# Design review of a nanobody against a Nitrosotalea FxLYD domain-containing protein

The starting design was a 116-residue nanobody that lay across the strands of an FxLYD domain-containing protein from Nitrosotalea, touching it with all three CDRs and part of the framework. All structures and binding effects described here were computed, not measured.

Target sequence, possibly one domain of the protein: MPTFSFSNMTCTEGVGNVLLTGQFNNNDTFYSVIFLKMLIQDKNGNDLATGYGNISDIKPHESKIFHAITRFSGSFSSCTVQVDNVIPK

Starting nanobody: QVQLQESGGGLVQAGGSLRLSCVASGRTISDDAVVWFRQAPGKERKFVAAIYKSSTKDAESVKGRFTISRDNAKNTVHLQMNSLKPEDTAVYYCHSQDSEEFGPYWGKGTQVTVSS

Here is the predicted structure of the unmutated complex.
């Protein structure tokens, strides 16, 4: 079972930005903060932009909706997210 | 309109100290997770330290040398940087995210240069 997992992710273009919304699932201990790093890539897998988000006060076995945002204008093919850093409780 | 303004950078000899400040205006950041990042020339931005309420996290490369703190009365986050090394040379950025408005808030950065 992974320590953290993501589900129900949607990536949406806005004006001058890209918003990633999804569900973060905590299968580990209590964390005061989970820091997220979002990557936007073109069709060839090249990094176009980096975005950030965070989730606060997440209990063991809790799921929370998260948002990550990247300032970006232009075409992109995919957006992904990963845990960048944490603050344990 | 939300703005973050970093200050306190400069040129310092190895072993010296600097104290960075990030002052926010346009919203209160006392309940935000506030992060210091740094970026050396030609490298990606890297996590340095973060604070959320009373909890903090330091990158391994700065542990024991840097201390992040907040002064909520002044809507300010500080980074006390001691025992500075040439490897700490970078532009330091303050970051706060307002999830309700979808805007990441970044300062323009403050240059820290550590000479040997």

Numbering is sequential along each chain rather than by antibody convention. The nanobody's A33, V35 and A50 gathered around target F35, while its Y52 and K53 held target D57. Framework residues F37 and W106 rested on target Y52, and CDR3 reached target L19, H67, I69 and R71. Each substitution was made in the nanobody and judged against the current lead, initially this design.

Mutant 1. S55G removed a CDR2 side chain that grazed target S32 and I87. Predicted binding strength shrank, and the substitution was dropped. No reliable pose emerged; glycine may have left the loop too flexible.

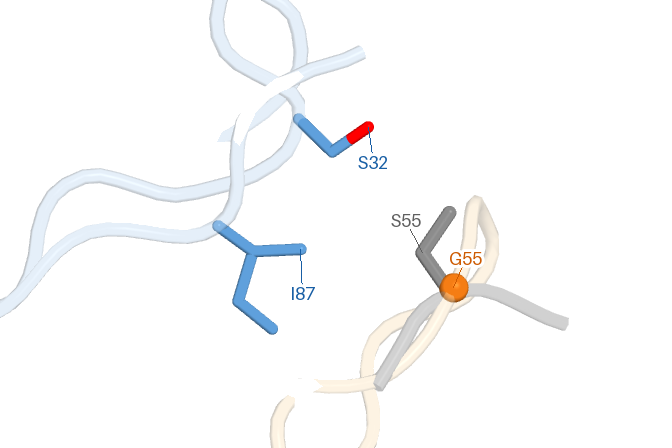
S55G laid onto the earlier pose near target S32 and I87, with the old side chain gray, the new one orange and target residues blue. Throughout, dashed lines are the polar contacts of just the one model drawn; a bond that most other predictions lack is treated as absent in the text.

Mutant 2. Q97M and S99D changed CDR3, where Q97 had hydrogen-bonded to the backbone of target H67 and S99 had no regular partner. The pair improved predicted binding and became the current lead. M97 packed against target G53 and H67, D99 brushed target S56 and H67, and nanobody K57 gained packing and a hydrogen bond with target N85. Methionine may have suited the exposed strand surface, though neither substitution was tested alone.

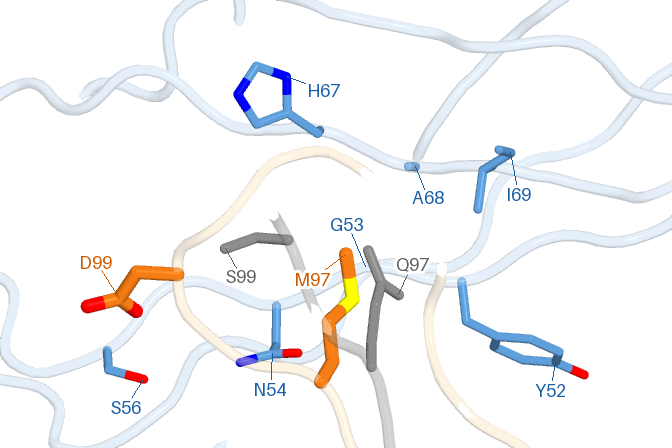
Q97M and S99D beside target G53, S56 and H67.

Mutant 3. G103V replaced a CDR3 glycine with no steady target contact. The mutant was expected to surpass the current lead and took its place. V103 also stayed off the target, but neighboring F102 gained packing on target H67, while nanobody K57 lost its packing on target N85. Valine's restricted backbone may have steadied the loop.

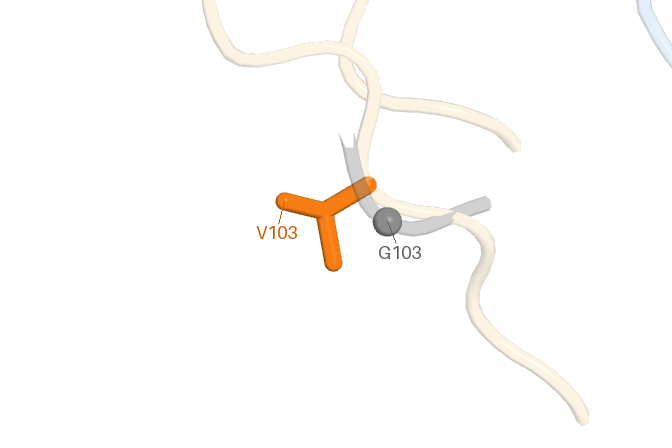
G103V, with no target residue close enough to be drawn.

Mutant 4. P104I altered a CDR3 proline resting on target I69. Modelled binding strength persisted at about the same level, so proline stayed. I104 kept that packing and hydrogen-bonded through its backbone to target R71, while nanobody K57 and M97 picked up packing on target N85 and H67, respectively. These additions brought no evident benefit.

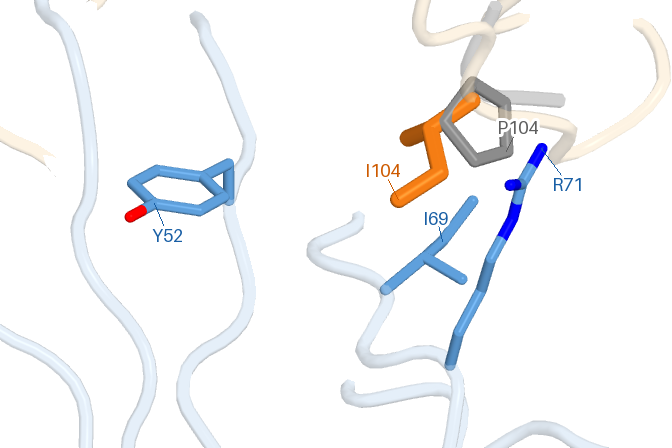
P104I beside target Y52, I69 and R71.

Mutant 5. A50L enlarged a CDR2 residue that lay against target F35. It greatly weakened predicted binding and was rejected. The complex had no dependable pose, suggesting that the space beside the aromatic ring could fit a methyl group but not leucine.

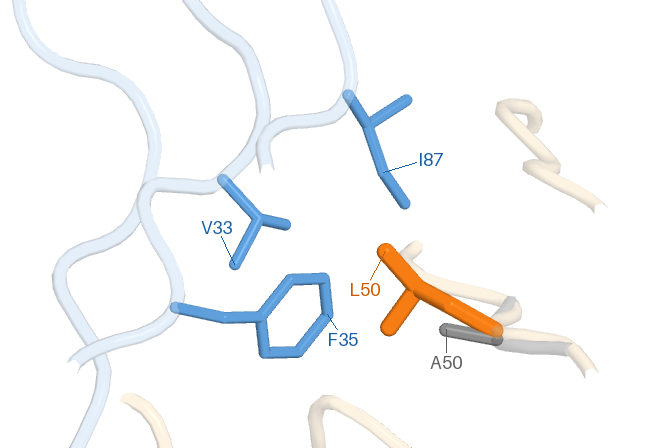
A50L laid onto the earlier pose near target V33, F35 and I87.

Mutant 6. A33S added a hydroxyl to the CDR1 alanine touching target V33 and F35. The mutant was expected to fall far short of the current lead and was discarded. S33 retained target F35 but lost V33. Nanobody D99 gained a hydrogen bond to target S56, while S55 lost one to the target K89 backbone. A polar group probably fitted poorly on this hydrophobic patch.

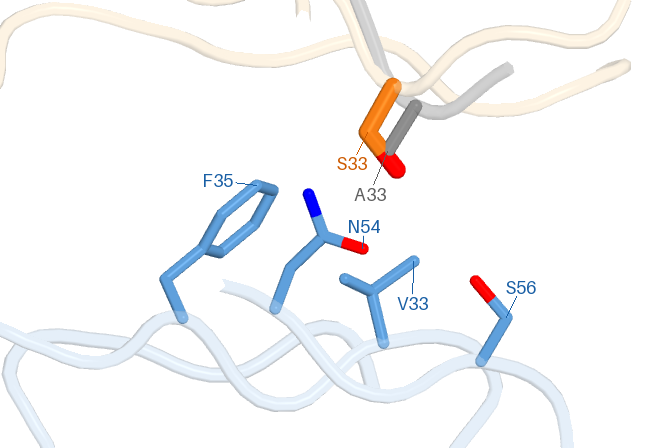
A33S among target V33, F35, N54 and S56.

Mutant 7. S55W replaced the CDR2 serine that, in the current lead, hydrogen-bonded to the backbone of target K89. Computed binding strength shrank sharply, and serine stayed. No trustworthy pose was found; the rigid indole was probably too bulky for this edge of the site.

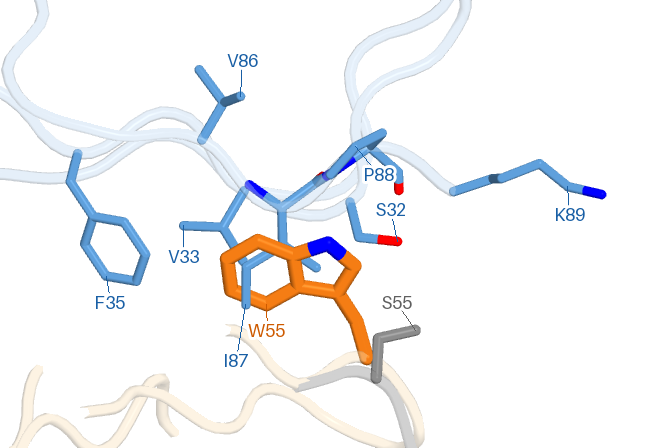
S55W laid onto the earlier pose near target S32, I87 and K89.

Mutant 8. A33P and Y52V were combined. A33 had touched target V33 and F35, while the CDR2 tyrosine had covered target S32, V33, S56 and D57 and hydrogen-bonded to D57. The pair severely weakened predicted binding and was dropped, yielding no convincing pose. Valine lacked tyrosine's reach and hydroxyl, and proline may have distorted CDR1; either could have been responsible.

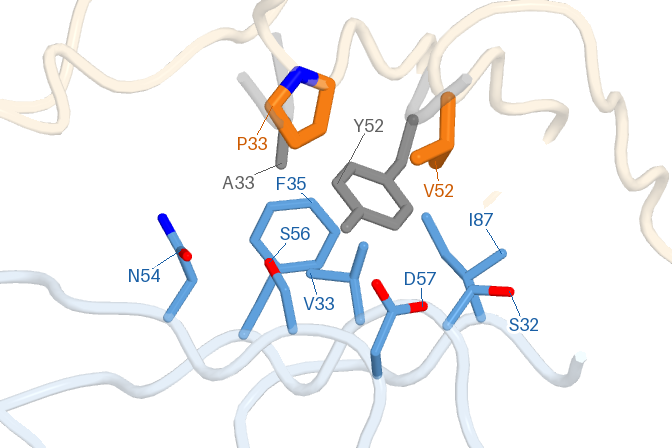
Y52V and A33P near target V33, F35, S56 and D57.

Mutant 9. P104N put an amide in place of the proline packed on target I69. This mutant was expected to outperform the current lead and replaced it. N104 traded the packing for a hydrogen bond to the I69 backbone. Since isoleucine had made little difference here, the gain probably came from pairing with the strand's polar backbone rather than from simply removing proline.

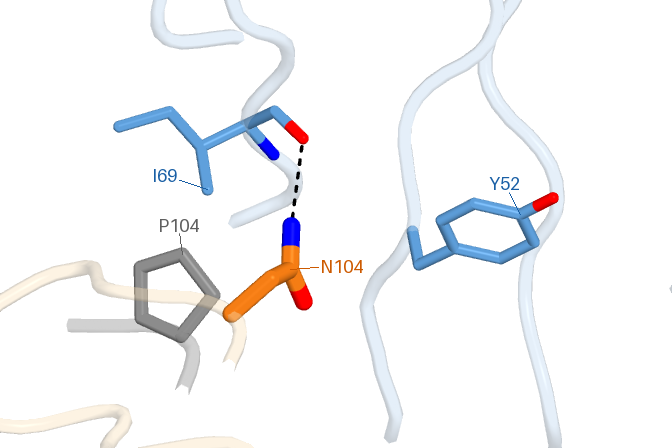
P104N beside target Y52 and I69.

Mutant 10. S55P and D99N changed the serine bonded to the target K89 backbone and the aspartate grazing target H67. Predicted binding strength held roughly steady, and neither was kept. P55 packed on target I87, and N99 hydrogen-bonded to target N54. The serine's bond and the aspartate's charge seemed dispensable, although opposing effects could have cancelled.

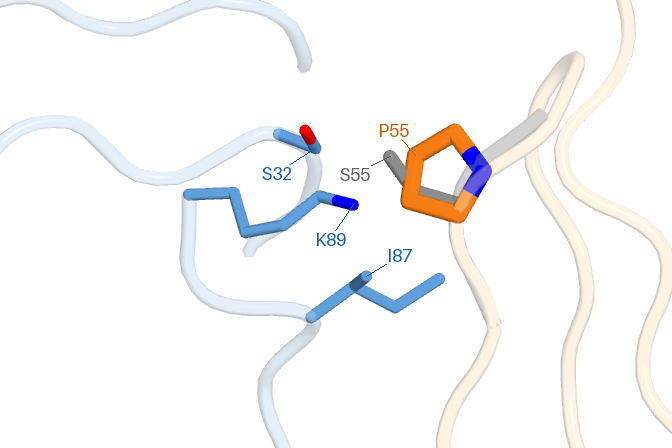
S55P near target S32, I87 and K89.

Mutant 11. S55K placed a long, charged side chain at that same contact with the target K89 backbone. It had little effect on predicted binding and was not adopted. K55 preserved the hydrogen bond and added one to target S32. Flexible lysine could presumably bend toward solvent where tryptophan could not.

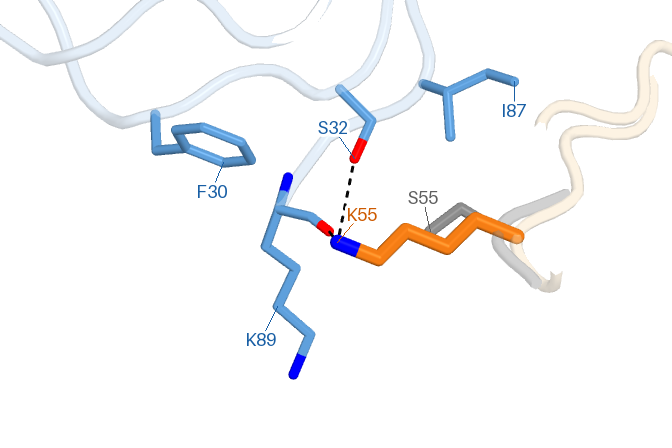
S55K near target F30, S32, I87 and K89.

Mutant 12. I51M and F102I changed a CDR2 residue skimming target I87 and a CDR3 ring lying on target L19 and H67. The mutant was expected to trail the current lead and was set aside. Both new residues kept those contacts, and nanobody D99 gained packing on target I55 and S56. However, nanobody S55 and N104 lost their hydrogen bonds to the target backbone. The loops may have shifted, but the responsible substitution could not be singled out.

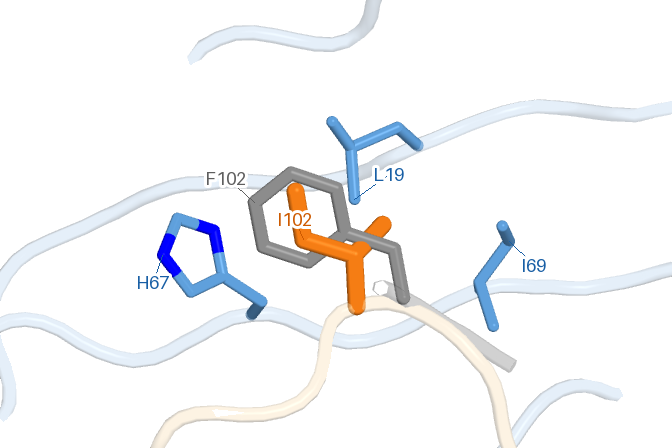
F102I against target L19, H67 and I69.

Mutant 13. T28S trimmed a CDR1 residue with no lasting target contact. Computed binding strength remained about the same, and threonine stayed. S28 was likewise outside the interface, which probably explained the indifference.

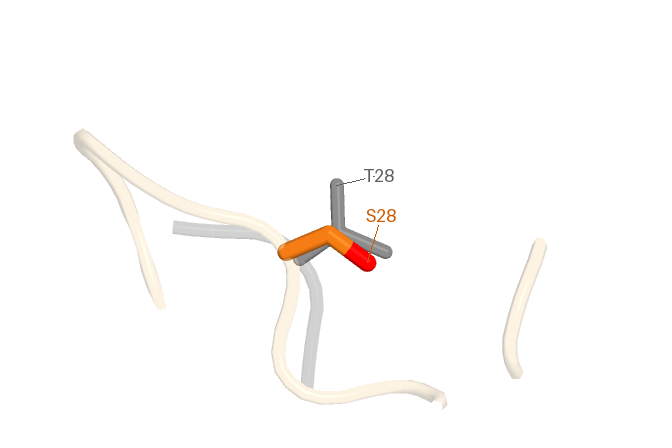
T28S, with no target residue within drawing range.

Mutant 14. V35S and N104H replaced the CDR1 valine on target F35 and the asparagine bonded to the target I69 backbone. Together they greatly weakened predicted binding and were rejected. No pose could be assigned with confidence. Serine may have stripped hydrophobic cover from target F35, or histidine may have fitted the strand poorly.

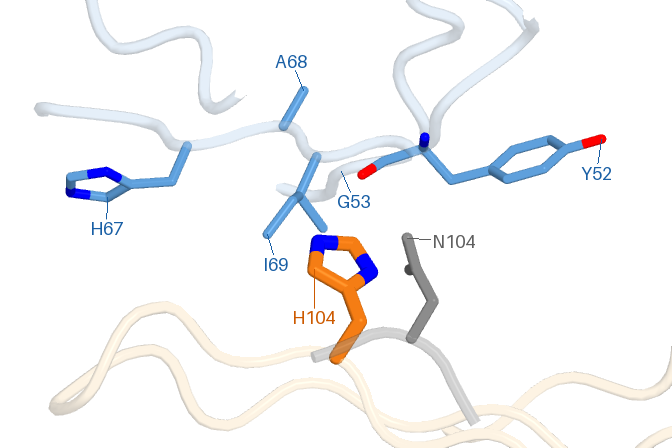
N104H near target Y52, H67 and I69.

Mutant 15. A33Q and F102Y altered the alanine on target V33 and F35 and the phenylalanine on target L19 and H67. The mutant was expected to bind far less well than the current lead and was discarded. Its pose was unresolved. Given the result for A33S, a large polar glutamine was a plausible cause, but the tyrosine could not be cleared.

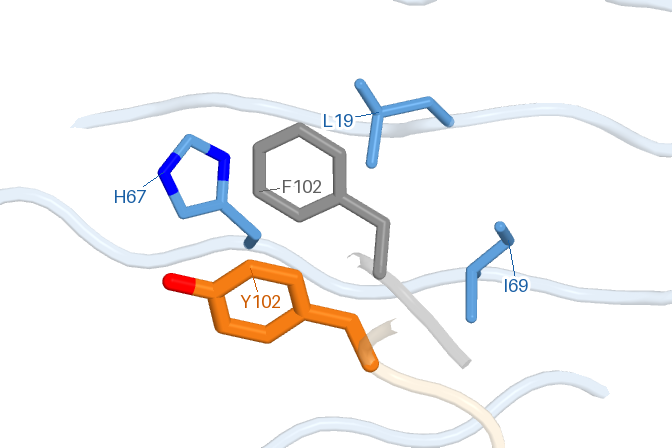
F102Y near target L19, H67 and I69.

Mutant 16. A33T put a branched, hydroxyl-bearing residue at the contact with target V33 and F35. Predicted binding strength declined, and alanine stayed. T33 kept both contacts, reached target N54 and hydrogen-bonded to target S56. Elsewhere, nanobody V35, F47 and S55 lost their respective contacts with target F35, N85 and K89, and nanobody R45 approached the like-charged target R71. Threonine's methyl may have made it less harmful than serine, while its bulk displaced the surrounding interface.

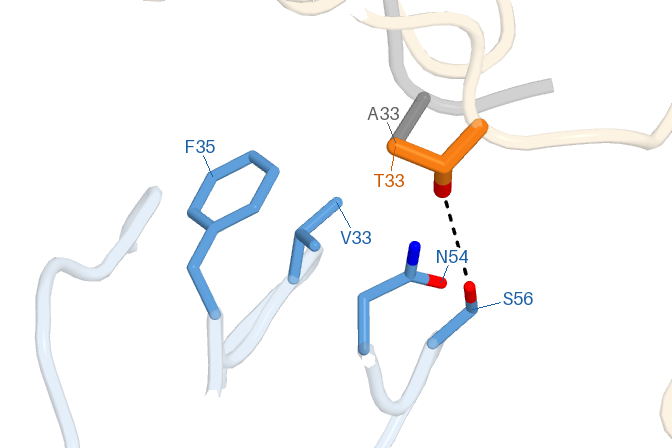
A33T among target V33, F35, N54 and S56.

Mutant 17. D98N and F102I changed two CDR3 residues, an aspartate with no consistent target contact and the ring on target L19 and H67. The pair improved predicted binding and became the current lead. N98 lightly touched target N54, and I102 covered target I69 as well as L19 and H67. Nanobody H95 gained packing on target Y52, M97 on target F35, and the D99 backbone bonded to target N54, although N104 lost its bond to target I69. Removing a charge may have let the loop settle closer. F102I had also appeared in the unsuccessful mutant 12, so it could not be credited alone.

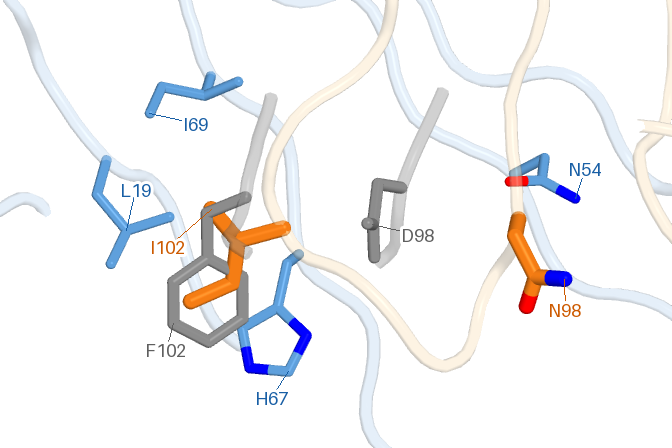
F102I and D98N near target L19, N54, H67 and I69.

Mutant 17 was the best design overall, with a confidently modelled interface and far better predicted binding than the start. It carried Q97M, D98N, S99D, F102I, G103V and P104N, all in CDR3. In its final model, N104 hydrogen-bonded to the backbone of target Y52.

Final nanobody: QVQLQESGGGLVQAGGSLRLSCVASGRTISDDAVVWFRQAPGKERKFVAAIYKSSTKDAESVKGRFTISRDNAKNTVHLQMNSLKPEDTAVYYCHSMNDEEIVNYWGKGTQVTVSS

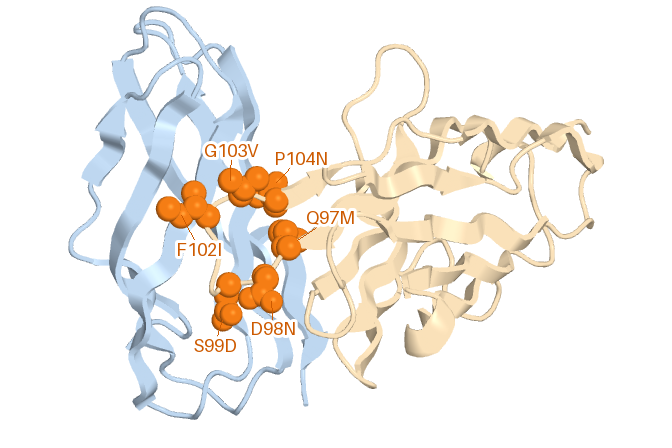
The whole final complex, with the target pale blue, the nanobody pale orange and side chains that differ from the start shown as orange spheres.

For this target, the predictions favored small nonpolar side chains around its V33 and F35, namely alanine at nanobody positions 33 and 50 and valine at 35. The best design also retained nanobody Y52 and K53 against target D57, K57 along target N85 to I87, and the aromatic F37 and W106 on target Y52. In CDR3, the favored combination was methionine at 97, asparagine and aspartate at 98 and 99 along target N54 to S56, a hydrophobic residue at 102 over target L19, H67 and I69, valine at 103, and an amide at 104 to meet the target backbone. Only the last two were shown to help individually. The predictions argued against polar or larger residues at nanobody position 33, extra bulk at 50, and glycine or tryptophan at 55.